The binder covers a mostly helical patch, with adjoining loops, on a bacterial DUF5615 domain-containing protein, where charged side chains lie among hydrophobic ones. It is an antibody Fv, numbered sequentially along each chain rather than by an antibody scheme.

Target: MKLLFDQNLSFKLVQRLTVSFPGSKHIRDFALVREMDESIWVFAAKNGFTIVSKDSDFVHLSMVQGHPPKVVHVRFGNCSTNTILDRMIAHEHAIKEFISDSDESFLVLE

Starting design: VH: EVQLQQSGAELVKPGASVKLSCTSSGFTFTDYPSQWVKQRPEEGLEWIGRIYPKLGKTKYDPKFQGKATITVDTSSNTAYLQLNSLTSEDTALYYCTRDEYTADSFKEYWGQGTLVTVSA VL: DIQMTQSPASLSASVGETVTITCRASGNIYYALSWFQQKQGKSPQLLVYSADILEDGVPSRFSGSGSGTQYSLKINSLQPEDFGTYYCQHYNKDSVTFGGGTKLEIK

In silico complex, binder last:
Amino acid sequence: MKLLFDQNLSFKLVQRLTVSFPGSKHIRDFALVREMDESIWVFAAKNGFTIVSKDSDFVHLSMVQGHPPKVVHVRFGNCSTNTILDRMIAHEHAIKEFISDSDESFLVLE
Amino acid sequence: EVQLQQSGAELVKPGASVKLSCTSSGFTFTDYPSQWVKQRPEEGLEWIGRIYPKLGKTKYDPKFQGKATITVDTSSNTAYLQLNSLTSEDTALYYCTRDEYTADSFKEYWGQGTLVTVSA
Amino acid sequence: DIQMTQSPASLSASVGETVTITCRASGNIYYALSWFQQKQGKSPQLLVYSADILEDGVPSRFSGSGSGTQYSLKINSLQPEDFGTYYCQHYNKDSVTFGGGTKLEIK
């Protein structure tokens, strides 16, 4: 279950989540920052990624298009990268259950 | 092997239009953007714009809006750059580029360039 | 619009030296920067993307670094084949902006 982190989340999260979510990447790893959200959407679906983002743009795509890809919308507020990491690990089981077992196209983490 | 082959040099008159081509092989044409870059002698590199073939969307640098039109023909894997109302400032080398994204890497391919000369 | 200021405009160095080329952005570009090498009569070649990720096949003597508004390309142990012009490039979903270039001449 590999995650693709949007630019609004630190790319340092990927290195620290390797045990929980092996194969995860940040959009900088592919220079995808130059791409429109729709192109990132298609890339994630094609390559088996779940998108993780702080803003609602991918949730809007998810509502219209469904999955794949699935989307995790992070709504932790303004907090440090360490706090985001701790909460992602705390939600590890919920995220994995959502990816593997749910019919829902997006998951909100608060 | 990925290759970008650009059309040949152009000699054109002021006020005319020209259409340059860039044909790609060796990867899926519609998945990734095609871009154009201008290089005048001693002036460096200027991005003109890009097209997303699958989405049919284009983006241009503001200085090239109205000057340049980027299109694609997906059946021939060819991107086009049309330049309108040519002046001496349009005399330049024009490159096409293509990005390729895989699960593990990013690649950027450049064509050989097409020289456009605008002469009275 | 982000403006890219590249320095120096030209640079002469001897084989074996270490050189550094810099780019300053007019605002935070969040690591969205590439470095290109262009040899005389050739197309530009990507060296580094996302500020510090080395393109496959590029020698490890090249490295990128930086954050915020200031980014650098470092060439350790300069070789004769490193002669040419170097460009930085900022990119996002709306636009691409190149630096003015640095002409590197080997003494």
């Amino acid at each position: 279950m590999k995650l693709l982190f949007d630019q609004n989340l630190s790319f340092k999260l990927v290195q620290r989540l390797t045990v929980s979510f092996p194969g995860s990447k940040h959009i900088r790893d592919f220079a995808l920052v130059r791409e429109m959200d729709e192109s990132i959407w298609v890339f994630a679906a094609k390559n088996g990624f779940t998108i993780v983002s702080k803003d609602s743009d991918f949730v809007h795509l998810s509502m219209v298009q469904g999955h794949p890809p699935k989307v995790v919308h992070v709504r932790f507020g303004n907090c440090s990268t360490n706090t985001i990491l701790d909460r992602m690990i705390a939600h590890e089981h919920a995220i994995k259950e959502f990816i593997s077992d749910s019919d829902e196209s997006f998951l909100v983490l608060e | 092997e990925v290759q970008l082959q650009q059309s040949g040099a152009e000699l054109v008159k002021p006020g005319a239009s020209v259409k340059l081509s860039c044909t790609s092989s060796g990867f899926t044409f519609t998945d990734y953007p095609s871009q154009w870059v201008k290089q005048r002698p001693e002036e460096g590199l200027e991005w003109i714009g890009r097209i997303y073939p699958k989405l049919g969307k284009t983006k241009y640098d503001p200085k090239f809006q109205g000057k340049a039109t980027i299109t694609v023909d997906t059946s021939s894997n060819t991107a086009y750059l049309q330049l309108n109302s040519l002046t001496s400032e349009d005399t330049a080398l024009y490159y096409c580029t293509r990005d390729e994204y895989t699960a593990d890497s990013f690649k950027e391919y450049w064509g050989q360039g097409t020289l456009v000369t605008v002469s009275a | 619009d982000i403006q890219m200021t590249q320095s120096p405009a030209s640079l002469s160095a001897s084989v074996g030296e270490t050189v550094t080329i810099t780019c300053r952005a007019s605002g935070n570009i969040y690591y969205a920067l590439s470095w290109f090498q262009q040899k005389q009569g050739k197309s530009p070649q990507l060296l580094v993307y996302s500020a510090d990720i080395l393109e496959d096949g590029v020698p490890s003597r090249f490295s990128g670094s930086g954050s915020g508004t200031q980014y650098s390309l470092k060439i350790n142990s300069l070789q004769p084949e490193d002669f040419g012009t170097y460009y930085c490039q900022h990119y996002n979903k709306d636009s691409v902006t190149f630096g003015g270039g640095t002409k590197l001449e080997i003494k």

All structures and shifts in binding described here are computed, and none is measured. Each mutant is made from and compared with the template, the best design so far.

## Mutant 1

What do heavy-chain K57R and T102M do together?

Prediction: Computed binding goes down. In CDR-H2, arginine keeps lysine's packing against target M36 and salt bridge to E38. In CDR-H3, methionine, like threonine, only grazes the target. These similar contacts leave the loss unexplained.

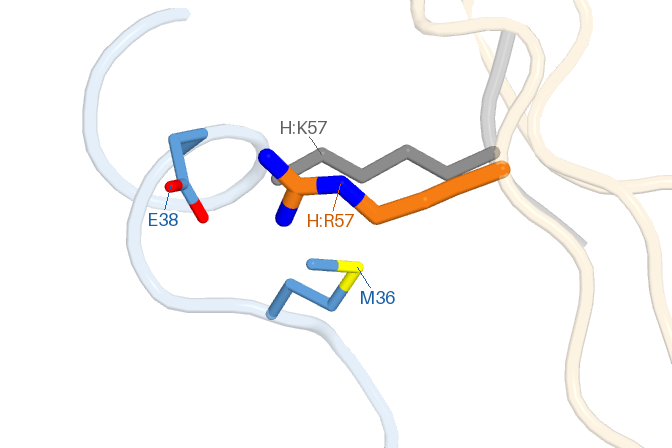
Heavy-chain K57R, with the old side chain gray, the new one orange and target M36 and E38 blue. Only one of the repeated predictions is pictured each time, with dashes for its possible hydrogen bonds; the discussion ignores those that don't recur across predictions.

## Mutant 2

How does light-chain S50V, in CDR-L2, fare?

Prediction: It is computed to be strongly unfavorable. Serine sits against target R28 and makes two hydrogen bonds with it. The mutant cannot be placed reliably, but valine lacks the hydroxyl and may be too bulky here.

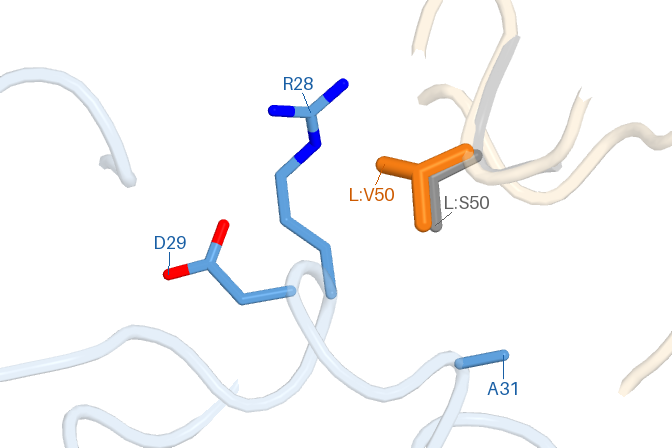
Light-chain S50V laid onto the template's pose, with target R28, D29 and A31.

## Mutant 3

What follows from heavy-chain R50Y, in CDR-H2?

Prediction: The mutant comes out behind in the prediction. Arginine hydrogen-bonds to the backbone of target R34 despite their like charges. Tyrosine may fail to reproduce that bond, though its pose is uncertain.

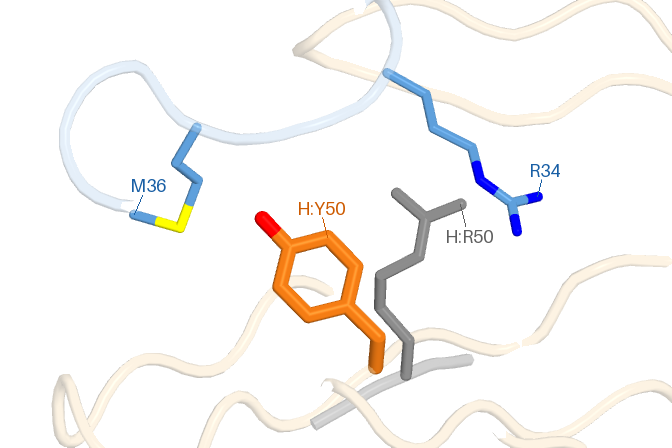
Heavy-chain R50Y with target R34 and M36.

## Mutant 4

What is the effect of light-chain Y91W, in CDR-L3?

Prediction: Computed binding goes down. Tyrosine lies against target A31, V33 and R34. The larger tryptophan may fit poorly, but no dependable structure confirms this.

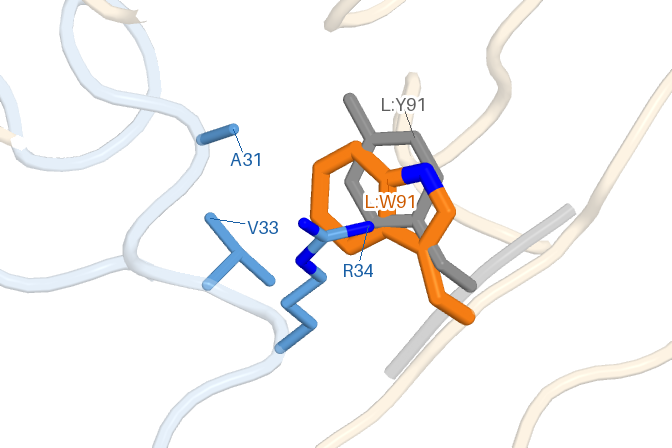
Light-chain Y91W with target A31, V33 and R34.

## Mutant 5

How do heavy-chain R50K and Y52E fare as a pair?

Prediction: Computed binding is about level. Lysine keeps the bond to the target's R34 backbone and adds contact with M36. Glutamate still meets target M36 but loses tyrosine's contacts with R34 and E35. The two changes may offset each other.

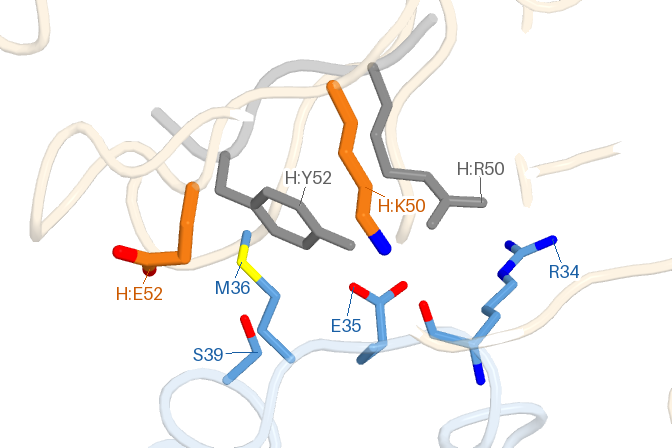
Heavy-chain R50K and Y52E with target R34, E35, M36 and S39.

## Mutant 6

What happens with heavy-chain Y101H, in CDR-H3?

Prediction: Computed binding goes up, and Y101H enters the template. Histidine retains the hydrogen bond to target E35 and packing against L32, E35 and F43. It now bonds to the target's F30 backbone and reaches A31 and R34, suggesting that the smaller ring settles in more closely. Elsewhere, heavy-chain D31 trades its salt bridge with target K46 for contacts with S39, and heavy-chain Y52 loses its bond to target R34.

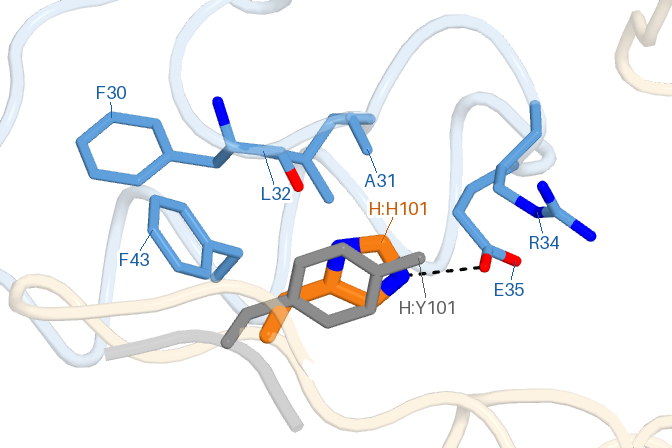
Heavy-chain Y101H with target F30, A31, L32, R34, E35 and F43.

## Mutant 7

What comes of combining heavy-chain D99E and light-chain Q89D?

Prediction: The pair is computed to be roughly neutral and is not kept. In CDR-H3, glutamate preserves the salt bridge to target R34. In CDR-L3, aspartate loses glutamine's hydrogen bond to that arginine, perhaps balanced by a new bond from heavy-chain Y52 to target E35.

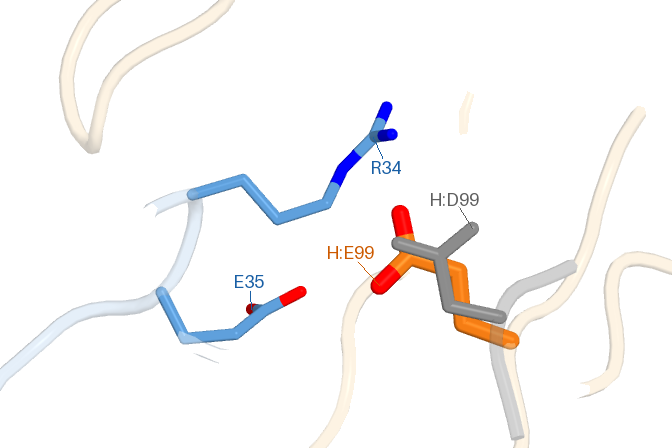
Heavy-chain D99E with target R34 and E35.

## Mutant 8

Where do heavy-chain Y32L and H101M leave the design?

Prediction: Computed binding hardly moves. Methionine gives up histidine's hydrogen bonds but lies against target F30, L32 and F43. In CDR-H1, leucine meets target E35 instead of S39, while heavy-chain F29 gains target V42 and F43. New packing may make up for the lost bonds.

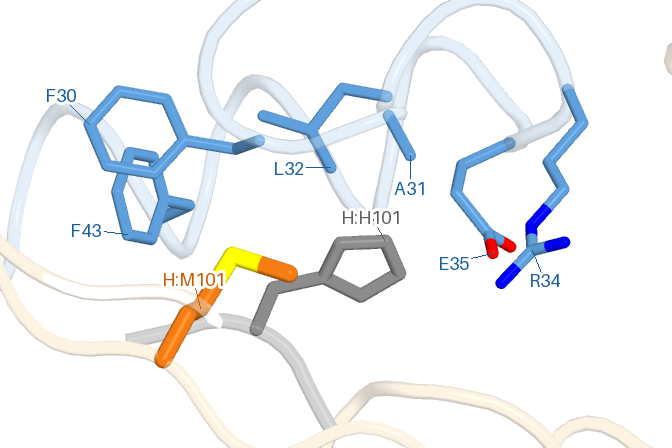
Heavy-chain H101M with target F30, A31, L32, R34, E35 and F43.

## Mutant 9

What does heavy-chain Y32F do?

Prediction: It roughly ties with the template. Without its hydroxyl, the ring keeps target S39 and adds L32 and E35, while heavy-chain D31 loses packing against target S39. The added contacts bring no clear predicted gain.

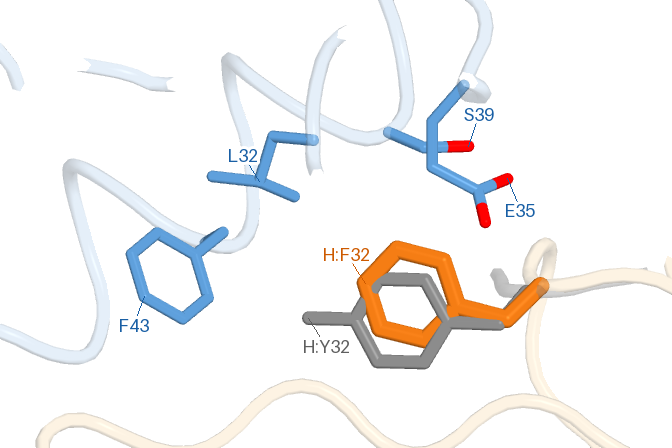
Heavy-chain Y32F with target L32, E35, S39 and F43.

## Mutant 10

How does the framework change light-chain Y49V fare?

Prediction: Computed binding stays about the same. Tyrosine bonds to the target's D29 backbone and rests on A31, whereas valine only brushes A31. These contacts appear dispensable.

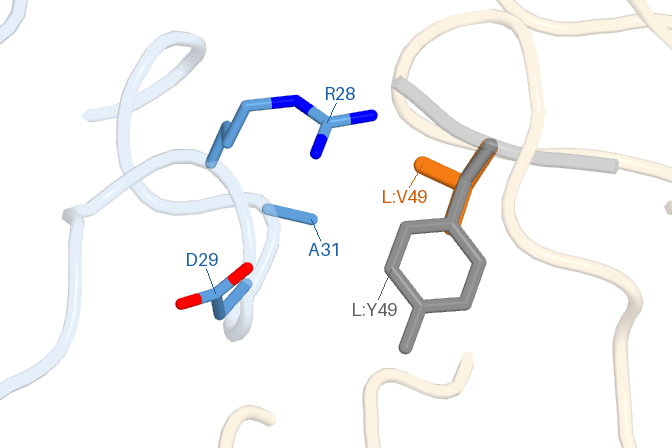
Light-chain Y49V with target R28, D29 and A31.

## Mutant 11

What follows from heavy-chain F106Q, in CDR-H3?

Prediction: Computed binding goes down sharply. Phenylalanine presses against target A31 and R34, and the mutant has no reliable pose. A flexible, polar amide is probably a poor substitute for that hydrophobic ring.

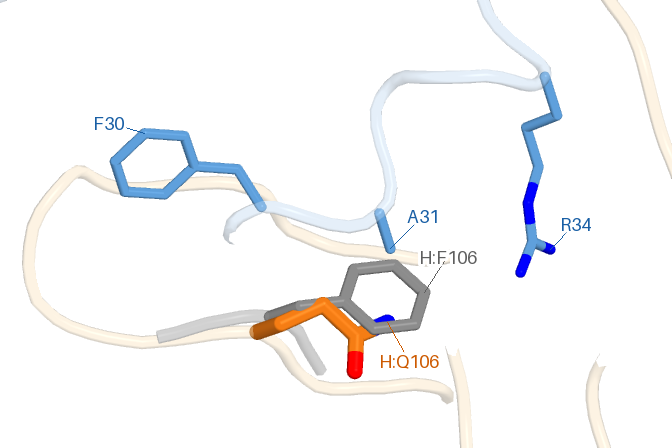
Heavy-chain F106Q with target F30, A31 and R34.

## Mutant 12

What is the effect of light-chain V96A, in CDR-L3?

Prediction: It is computed to be about neutral. Valine only skims target R34, so little seems lost when alanine makes no lasting contact. Heavy-chain Y52 replaces heavy-chain R50 in bonding to the target's R34 backbone.

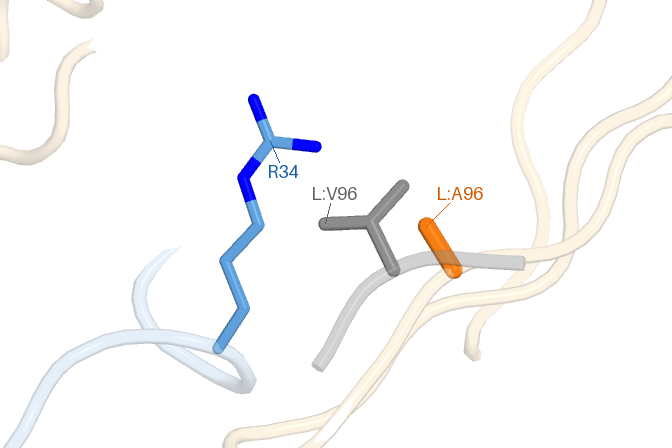
Light-chain V96A with target R34.

## Mutant 13

What happens with light-chain Y49R?

Prediction: The mutant comes out far behind in the prediction, with no trustworthy pose. Losing tyrosine's contacts with target D29 and A31 is an unlikely cause, since valine is tolerated. Arginine's length, or its positive charge near target R28, may be responsible.

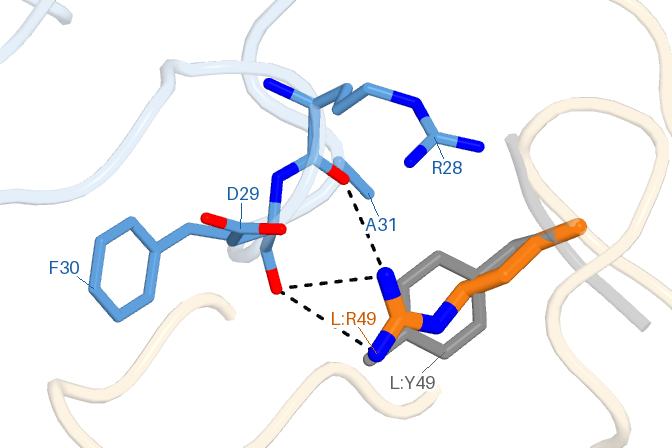
Light-chain Y49R with target R28, D29, F30 and A31.

## Mutant 14

How does light-chain I53W, in CDR-L2, fare?

Prediction: It is computed to be unfavorable. Isoleucine touches target R28 and D29, while tryptophan keeps only D29. Light-chain Y31 picks up target R28, and light-chain Y49 loses its hydrogen bond, suggesting that the large ring disturbs the local fit.

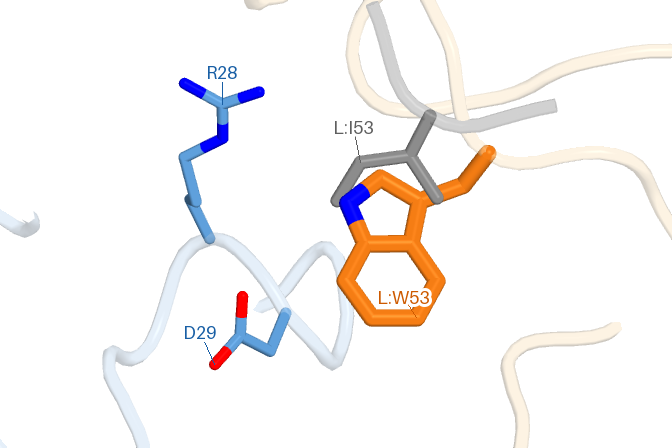
Light-chain I53W with target R28 and D29.

## Mutant 15

What does heavy-chain S105G, in CDR-H3, do?

Prediction: It comes out ahead in the prediction and joins the template. Serine has no stable target contact, and glycine only grazes target D29 and F30, so direct contacts explain little. Glycine may let the loop adjust, and heavy-chain Y52 gains a hydrogen bond to target E35.

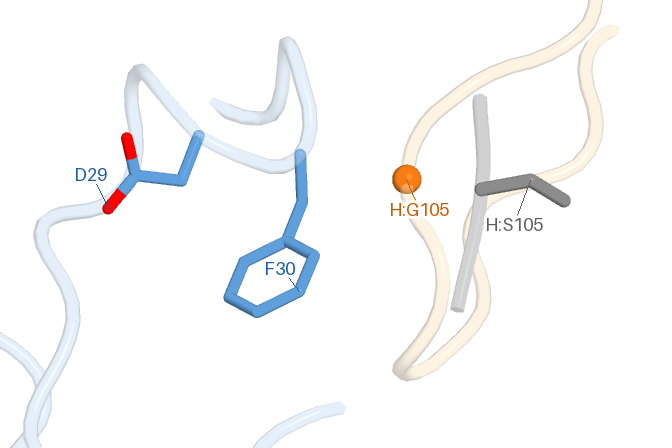
Heavy-chain S105G with target D29 and F30.

## Mutant 16

Where does heavy-chain F106L leave the design?

Prediction: Computed binding goes down. Leucine keeps target A31 but loses R34, and light-chain Q89 also loses its bond to that arginine. Light-chain K93 gains a salt bridge to target D37, apparently too little to compensate. Together with F106Q, this suggests that both hydrophobicity and the ring's reach matter.

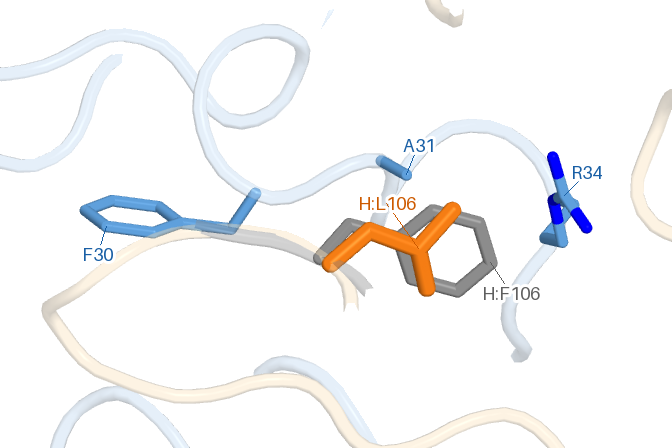
Heavy-chain F106L with target F30, A31 and R34.

## Mutant 17

What do heavy-chain P33G and light-chain Y30D do together?

Prediction: The pair is computed to be favorable, and both changes are kept. In CDR-H1, proline's packing against target E35 gives way to a hydrogen bond from glycine's backbone, which has the amide hydrogen that proline lacks. In CDR-L1, tyrosine scarcely reaches target Q7, whereas aspartate bonds to it through both backbone and side chain. Neither change can be credited alone.

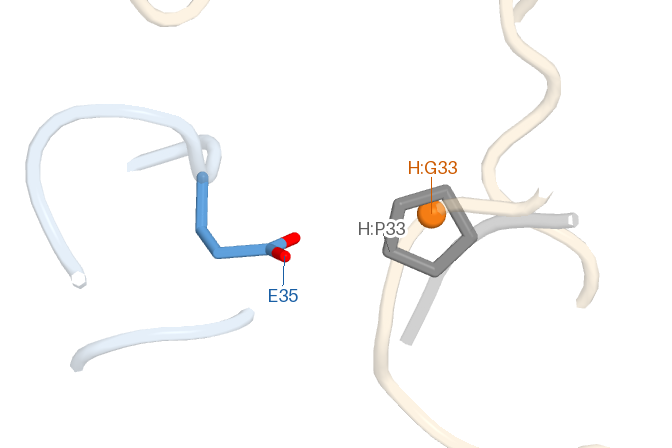
Heavy-chain P33G with target E35.

## What this target wants

The best design carries heavy-chain P33G, Y101H and S105G with light-chain Y30D. It comes out far ahead of the start in the prediction, with a confidently modelled interface.

Final design: VH: EVQLQQSGAELVKPGASVKLSCTSSGFTFTDYGSQWVKQRPEEGLEWIGRIYPKLGKTKYDPKFQGKATITVDTSSNTAYLQLNSLTSEDTALYYCTRDEHTADGFKEYWGQGTLVTVSA VL: DIQMTQSPASLSASVGETVTITCRASGNIDYALSWFQQKQGKSPQLLVYSADILEDGVPSRFSGSGSGTQYSLKINSLQPEDFGTYYCQHYNKDSVTFGGGTKLEIK

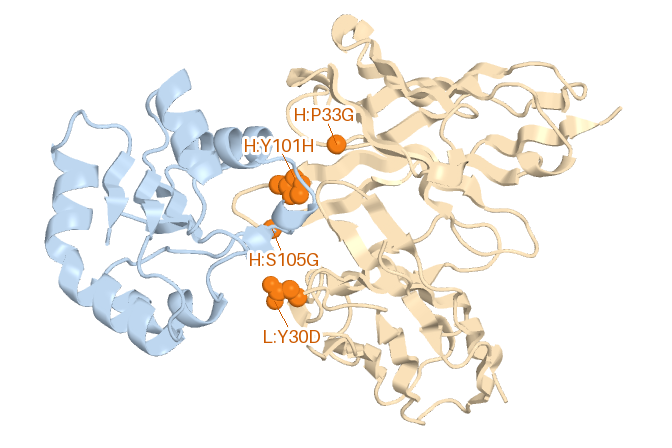
The final complex, with the target pale blue, the binder pale orange and side chains that differ from the start as orange spheres.

The predictions favor a binder that surrounds target R34 and E35. Target R34 is met by acids at heavy-chain 99 and 108, phenylalanine at heavy-chain 106 and tyrosine at light-chain 91, with a long hydrogen-bond donor at heavy-chain 50 reaching its backbone. At heavy-chain 101, histidine is favored over tyrosine, though methionine paired with heavy-chain Y32L does about as well. Glycine is favored at heavy-chain 105, and at heavy-chain 33 together with aspartate at light-chain 30.

Around target R28, the predictions favor keeping serine at light-chain 50 and isoleucine at light-chain 53. They argue against valine at light-chain 50, arginine at light-chain 49, tryptophan at light-chain 53 or 91, tyrosine at heavy-chain 50, and glutamine or leucine in place of the ring at heavy-chain 106.